Side chain changes in a nanobody designed against ribonuclease P protein

The target was the protein component of ribonuclease P from Synechococcales: MVLPASMRLRGHRCFDHLHRRGKRYYGTWMVLRKAPSNAKLLRRDIHGLLTQTQPHSCRIAVVISGKVHKRAVVRNRLRRLLHDHLRLRFEARSTHSDVWLLISLRPGADADEANLLEECDRLLEEAGLQP

The starting binder was a 123-residue nanobody: EVQLVESGGGLVQPGRSLTLSCAASGFTFKPLRMGWYRQAPGKQRELVAAIVEEGINEADSVKGRFTISRDNAKNSIYLQMNSLRPEDTALYYCAIHVRPPGSRRGGPAKRYWGQGTQVTVSS

In silico complex, binder last:
């Protein structure tokens, strides 16, 4: 399963915002960046209307470079794993916090999927996004 | 067996300082993460500050007031708590995330907790 479109963080302006202004939470296998949402950075259609309206309080992106693993099948498996985990965590809770999250995997992240998910949950807790 | 020993808690007046210490032992692999958590009565345990190889994570509520540090030779971490407030009153736990003794290389790491040291900030 994948993140619903309403939960996806997309666009270079949104990613640049997270890189520049996001608070960082360091893990062994990932870095979590968190920032308040900024509607001015969301994508718009040719009429200037937002194409990314949503009832959810949170938008998420997972970035996995070739440095994490050279094979795309492995990167896609890790992405699906994290997307499913994050969807279940946020869809069920409806936290009302309107935040953006960017999760970047680091080399070694493919070593143990259970450790990856536990670290993801821990970084979310550290960011104030309690289960 | 993994052991964590916290010390340095106590009763202090608002605005004063305390230093918490935690000595960790009983493991063969370097801890992936070491940190301090706290739990006030009736509340969930929360992160105060943690050290990982890439940096330090800290709660917004203690930013600028608390400083975590690590002595790798002694497998110890410290929490310098300045400008203490009554809302800092809690049981403070040391935690580490490390592979269990005797586990195979590459096996899952586990989080271990100390018993906690009480900090009470009251006039």
């Amino acid at each position: 399963m994948v993140l619903p479109a309403s939960m996806r963080l997309r666009g270079h302006r949104c990613f640049d915002h997270l890189h520049r202004r996001g608070k960082r939470y360091y893990g062994t296998w990932m870095v979590l960046r968190k920032a308040p949402s900024n509607a001015k950075l969301l994508r718009r259609d040719i009429h200037g209307l937002l194409t990314q309206t949503q009832p959810h309080s949170c938008r998420i992106a997972v970035v996995i470079s070739g440095k994490v693993h050279k094979r795309a099948v492995v990167r896609n498996r890790l992405r699906r794993l994290l997307h499913d985990h994050l969807r279940l965590r946020f869809e069920a809770r409806s936290t009302h916090s309107d935040v953006w999250l960017l999760i970047s995997l680091r080399p070694g992240a493919d070593a143990d999927e259970a450790n990856l998910l536990e670290e993801c949950d821990r970084l979310l807790e550290e960011a104030g996004l309690q289960p | 067996e993994v052991q964590l020993v916290e010390s340095g808690g106590g009763l202090v007046q608002p605005g004063r300082s305390l230093t918490l210490s935690c000595a960790a032992s009983g493991f063969t692999f370097k801890p992936l993460r070491m940190g301090w958590y706290r739990q006030a009565p009736g509340k969930q345990r929360e992160l105060v500050a943690a050290i990982v190889e890439e940096g330090i994570n800290e709660a917004d509520s203690v930013k600028g007031r608390f400083t975590i540090s690590r002595d790798n030779a002694k497998n110890s971490i410290y929490l310098q708590m300045n400008s203490l407030r009554p809302e800092d009153t809690a049981l403070y736990y040391c935690a580490i995330h490390v592979r269990p003794p005797g586990s195979r290389r590459g096996g899952p790491a586990k989080r271990y907790w100390g018993q906690g040291t009480q900090v009470t900030v009251s006039s």

The site on the target spanned a strand from K23 to Y26, the following loop through W29, and a helix carrying the charged residues E118, E119, R122, E125 and E126. Other target loops supplied R106 and Q130. Residues are numbered sequentially along each chain, without an antibody numbering scheme.

All structures and outcomes here are model predictions, not experimental results. Each nanobody mutant was built on and compared with the best design so far, called the reference.

With G55Y in CDR2, the binder was predicted to grip the target far better. Glycine had only grazed target Y26, whereas tyrosine packed against it, which probably explains the gain. Nearby, binder V52 picked up target G27, and the salt bridge to target R106 passed from binder E54 to E53. This mutant became the reference.

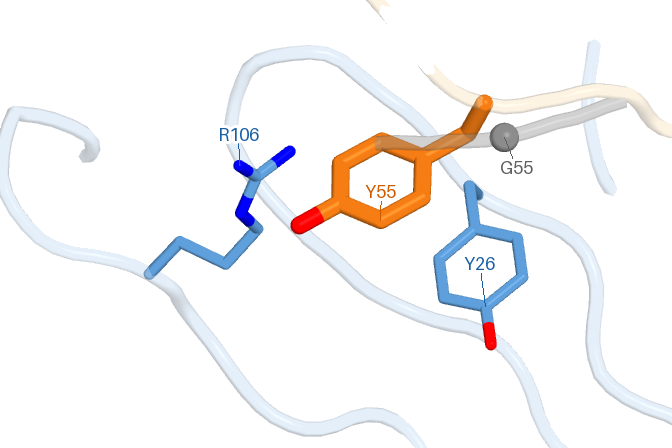
G55Y beside target Y26 and R106, with the old side chain in gray, the new one in orange and target residues in blue. Dashes in these pictures mark polar contacts in a single prediction; the text goes by what most predictions agree on, which may be fewer bonds.

A note on E53L, also in CDR2: predicted binding stayed about level. Glutamate had rested against target T28 and paired with target R106. Leucine gave up the salt bridge and hardly reached T28, but binder Y55 now packed against R106, perhaps compensating. The substitution was not kept.

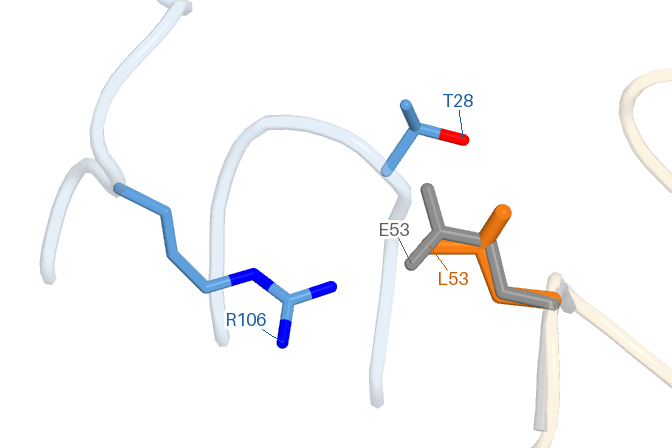
E53L with target T28 and R106.

Let's talk about I56F in CDR2 together with H97K in CDR3. The pair badly hurt predicted binding. Binder I56 had only brushed target Y26, while H97 hydrogen-bonded to target E118 and leaned on target R122. The mutant could not be placed reliably on the target, so there were no new contacts to interpret.

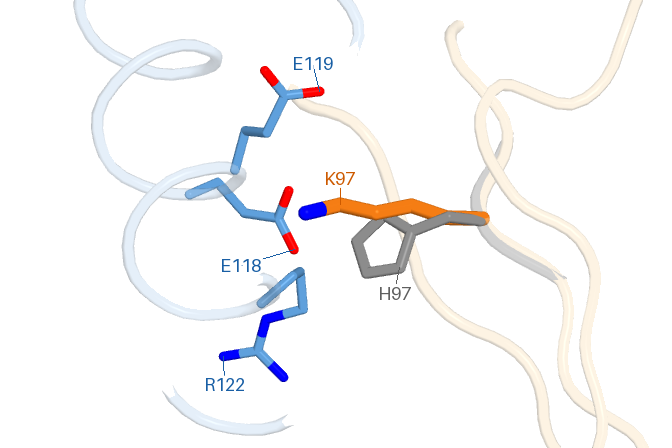
H97K, with the mutant laid onto the reference pose, near target E118, E119 and R122.

All told, the I56W mutant was predicted to bind far more weakly. Again no dependable bound arrangement emerged. Since isoleucine had made so little contact with target Y26, it may have mattered for the shape of CDR2, which a bulky ring could disturb.

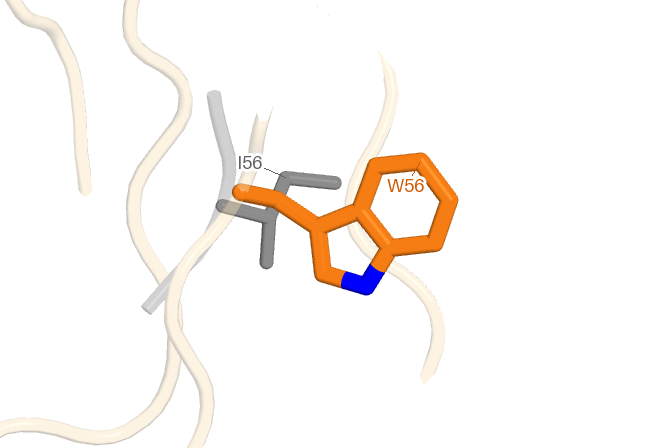
I56W, with no target residue close enough to be drawn.

With E53Y in CDR2 and A109L in CDR3, the binder's modelled grip was worse. Tyrosine stayed against target T28 but lost the salt bridge to target R106. Leucine kept the backbone hydrogen bond to target N115 and added contact with target W29. The contacts did not readily explain the decline, since E53L had lost the same salt bridge without harm.

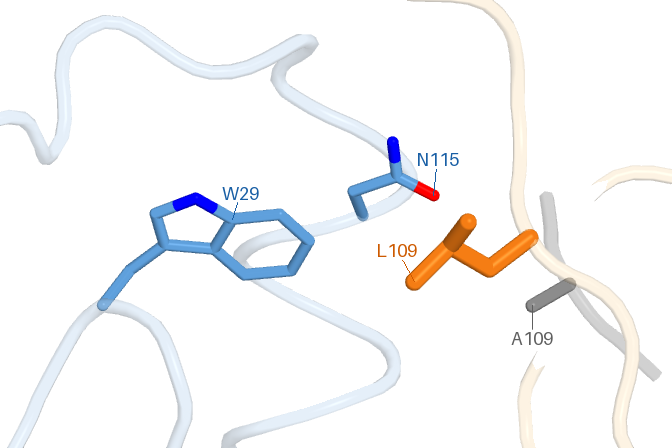
A109L with target W29 and N115.

As for Y55I, computed binding went down sharply. Isoleucine still packed against target Y26, so contact alone was apparently not enough. A flat aromatic ring probably fitted the target's tyrosine in a way that neither glycine nor a branched aliphatic side chain could.

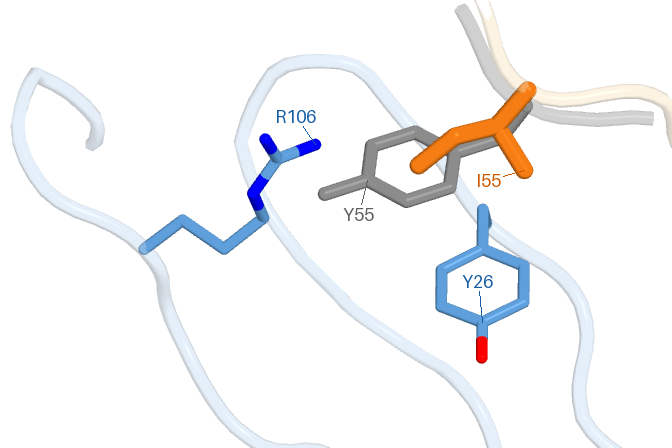
Y55I with target Y26 and R106.

Consider E58Y in CDR2 with R111T in CDR3. Together they did heavy damage to predicted binding. Binder position 58 kept its backbone hydrogen bond to target K23. R111 had packed against target R122, despite their like charges, and formed a salt bridge with target E125. The short, neutral threonine lost the bridge and scarcely reached R122, and binder A109 lost its bond to target N115. That pointed toward R111T, although neither substitution was tested alone.

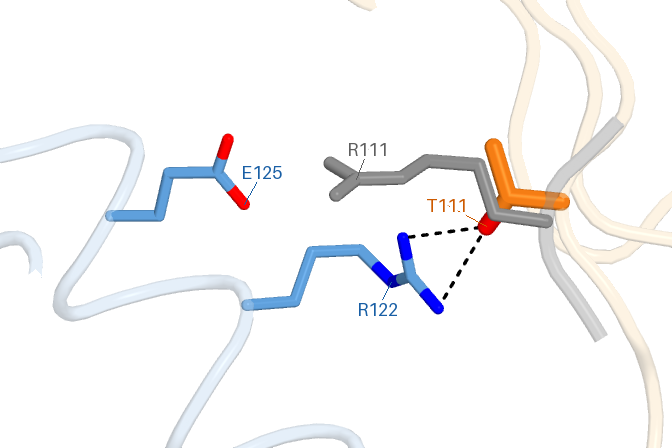
R111T with target R122 and E125.

Overall, the mutant combining R33D in CDR1 and V52Y in CDR2 was expected to bind more weakly. Aspartate traded arginine's salt bridges with target E119 and E126 for a bridge with target R122. Tyrosine extended valine's contact with target G27 to the neighboring Y26 and T28. However, binder E53 lost its bridge to target R106, and binder H97 its hydrogen bond to target E118, losses that may have outweighed the gains.

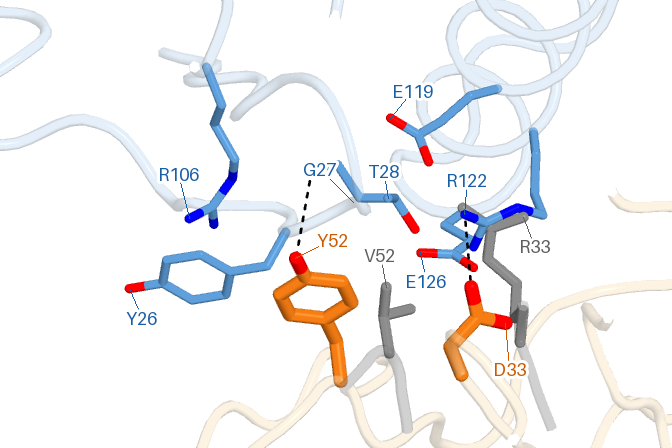
V52Y and R33D with target Y26, G27, T28, R106, E119, R122 and E126.

With R33Y, the binder was predicted to hold the target about as well as the reference did. Tyrosine stayed against target R122 but dropped the salt bridges to target E119 and E126. Binder H97 lost contacts with target E118 and R122, while binder Q44 reached target Q130. A positive charge at position 33 seemed dispensable. The reference still carried only G55Y.

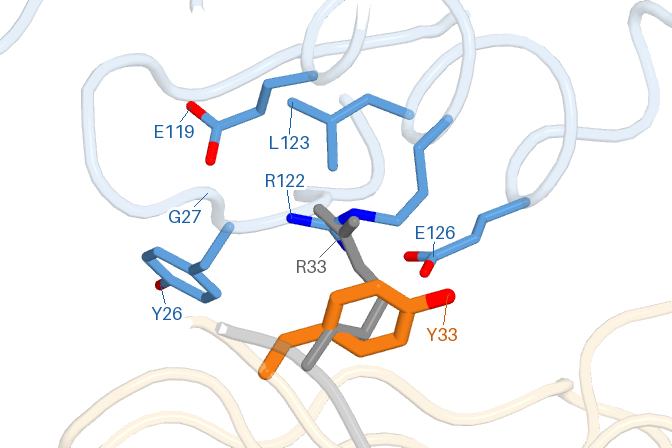
R33Y among target residues including E119, R122 and E126.

A note on A50V with V52W, both in CDR2: predicted binding fell steeply. Valine pressed against target E126, which alanine had only skimmed, and tryptophan spread across target Y26, G27 and T28. Yet binder Y37, E53 and N57 lost their polar links to target E126, R106 and the Y26 backbone, respectively. The added bulk may have wedged the surfaces apart.

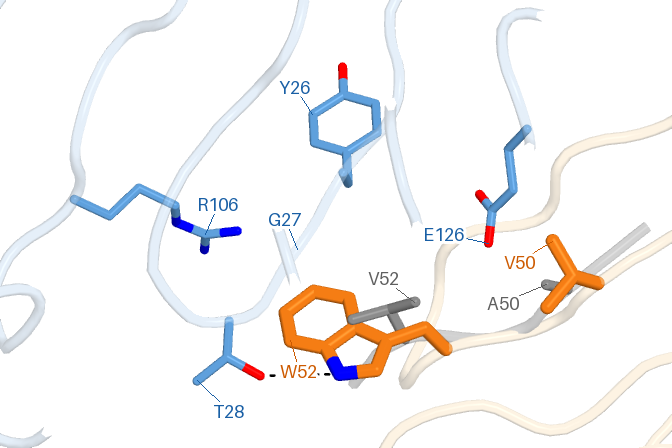
V52W and A50V with target Y26, G27, T28, R106 and E126.

Let's turn to R33Q in CDR1 with R104G in CDR3. The pair helped predicted binding. Glutamine still lay against target R122 and replaced arginine's salt bridges with a hydrogen bond to target E126, though binder H97 lost its bond to target E118. A neutral amide may suit this spot by engaging E126 without putting a positive charge beside R122. Binder position 104 made no consistent target contact before or after, but could have acted through loop shape. Both substitutions joined G55Y in the new reference.

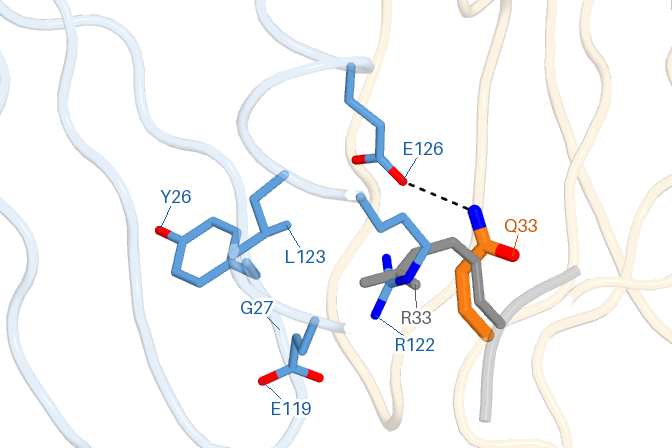
R33Q among target residues including E119, R122 and E126.

All told, the mutant with E53Q in CDR2 and P108Q in CDR3 was predicted to bind much like the reference. Binder Q53 replaced the salt bridge to target R106 with a hydrogen bond, again suggesting the charge was optional. Binder Q108 exchanged proline's packing against target A114 for glancing contacts along the helix. Neither was kept.

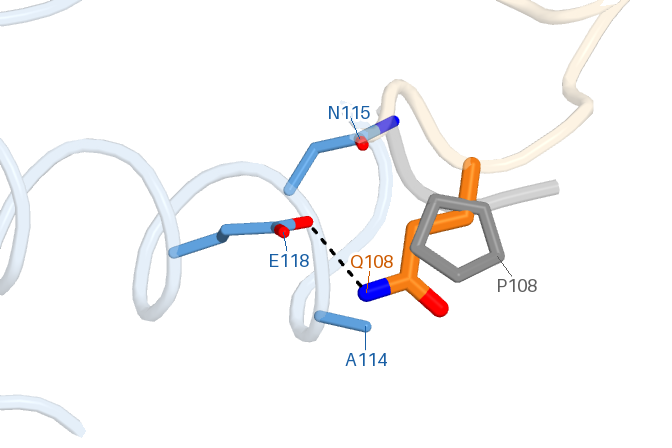
P108Q with target A114, N115 and E118.

With G106I and A109L, both in CDR3, the modelled grip was about the same. Binder position 106 lost its faint contact with target D112. Leucine kept the backbone bond to target N115 and packed against it and target W29, while binder V52 no longer rested on target Y26. These changes may have cancelled out, and the reference stood.

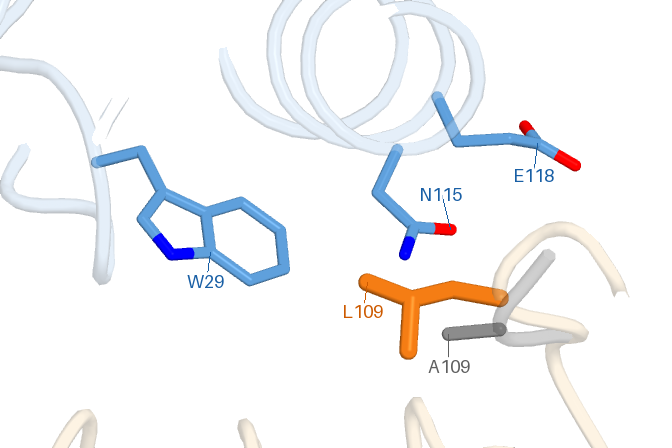
A109L with target W29, N115 and E118.

As for I56P, predicted binding dropped a long way. Proline lost isoleucine's light touch on target Y26. Binder Y37 switched its hydrogen bond from target E126 to E125, and binder R45 lost its backbone bond to target Q130. Proline's constrained backbone may have reshaped CDR2 and shifted the whole nanobody.

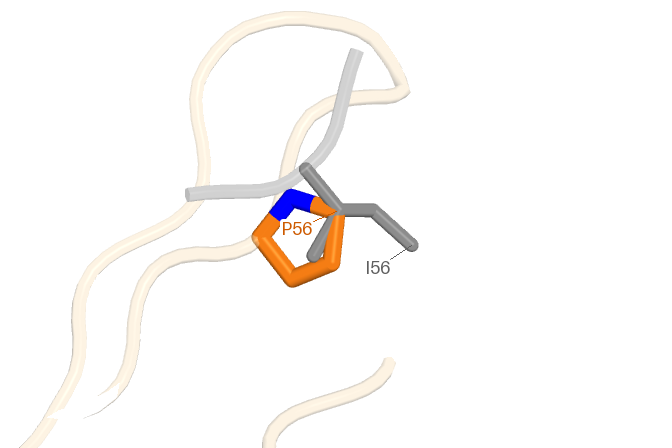
I56P, with no target residue near enough to show.

Consider G107P in CDR3. It left predicted binding essentially unchanged. Glycine had only grazed target N115 and proline made no lasting contact, so there was apparently little to lose. It was not kept.

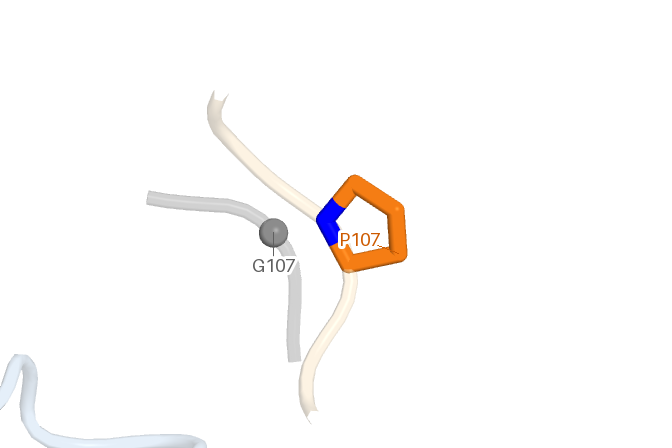
G107P, with no target residue close enough to be drawn.

The best design carried R33Q, G55Y and R104G, and was predicted to bind far better than the starting nanobody: EVQLVESGGGLVQPGRSLTLSCAASGFTFKPLQMGWYRQAPGKQRELVAAIVEEYINEADSVKGRFTISRDNAKNSIYLQMNSLRPEDTALYYCAIHVRPPGSGRGGPAKRYWGQGTQVTVSS

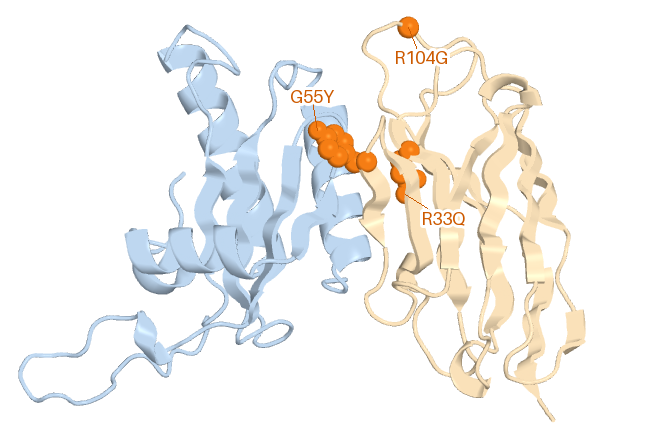
The final complex, with the target in pale blue, the binder in pale orange and side chains that differ from the start as orange spheres.

For this target, the predictions favored tyrosine at binder position 55 against target Y26, supported by the binder's compact V52 and by I56, where every replacement tried fared badly. Facing the helix, they favored a long, positive binder R111 reaching target E125 and a neutral, polar binder Q33 between target R122 and E126. The lessons at 33, 52 and 111 rested on paired substitutions and were less certain. Binder Y37, N57, D60 and H97 completed the polar network with target E126, Y26, K23 and R122, respectively. Binder positions 106 to 108 looked more forgiving, and 53 tolerated leucine or glutamine. The predictions argued against aromatic rings or proline at 56, glycine or isoleucine at 55, and extra bulk around 50 and 52 that gains packing at the expense of existing polar contacts.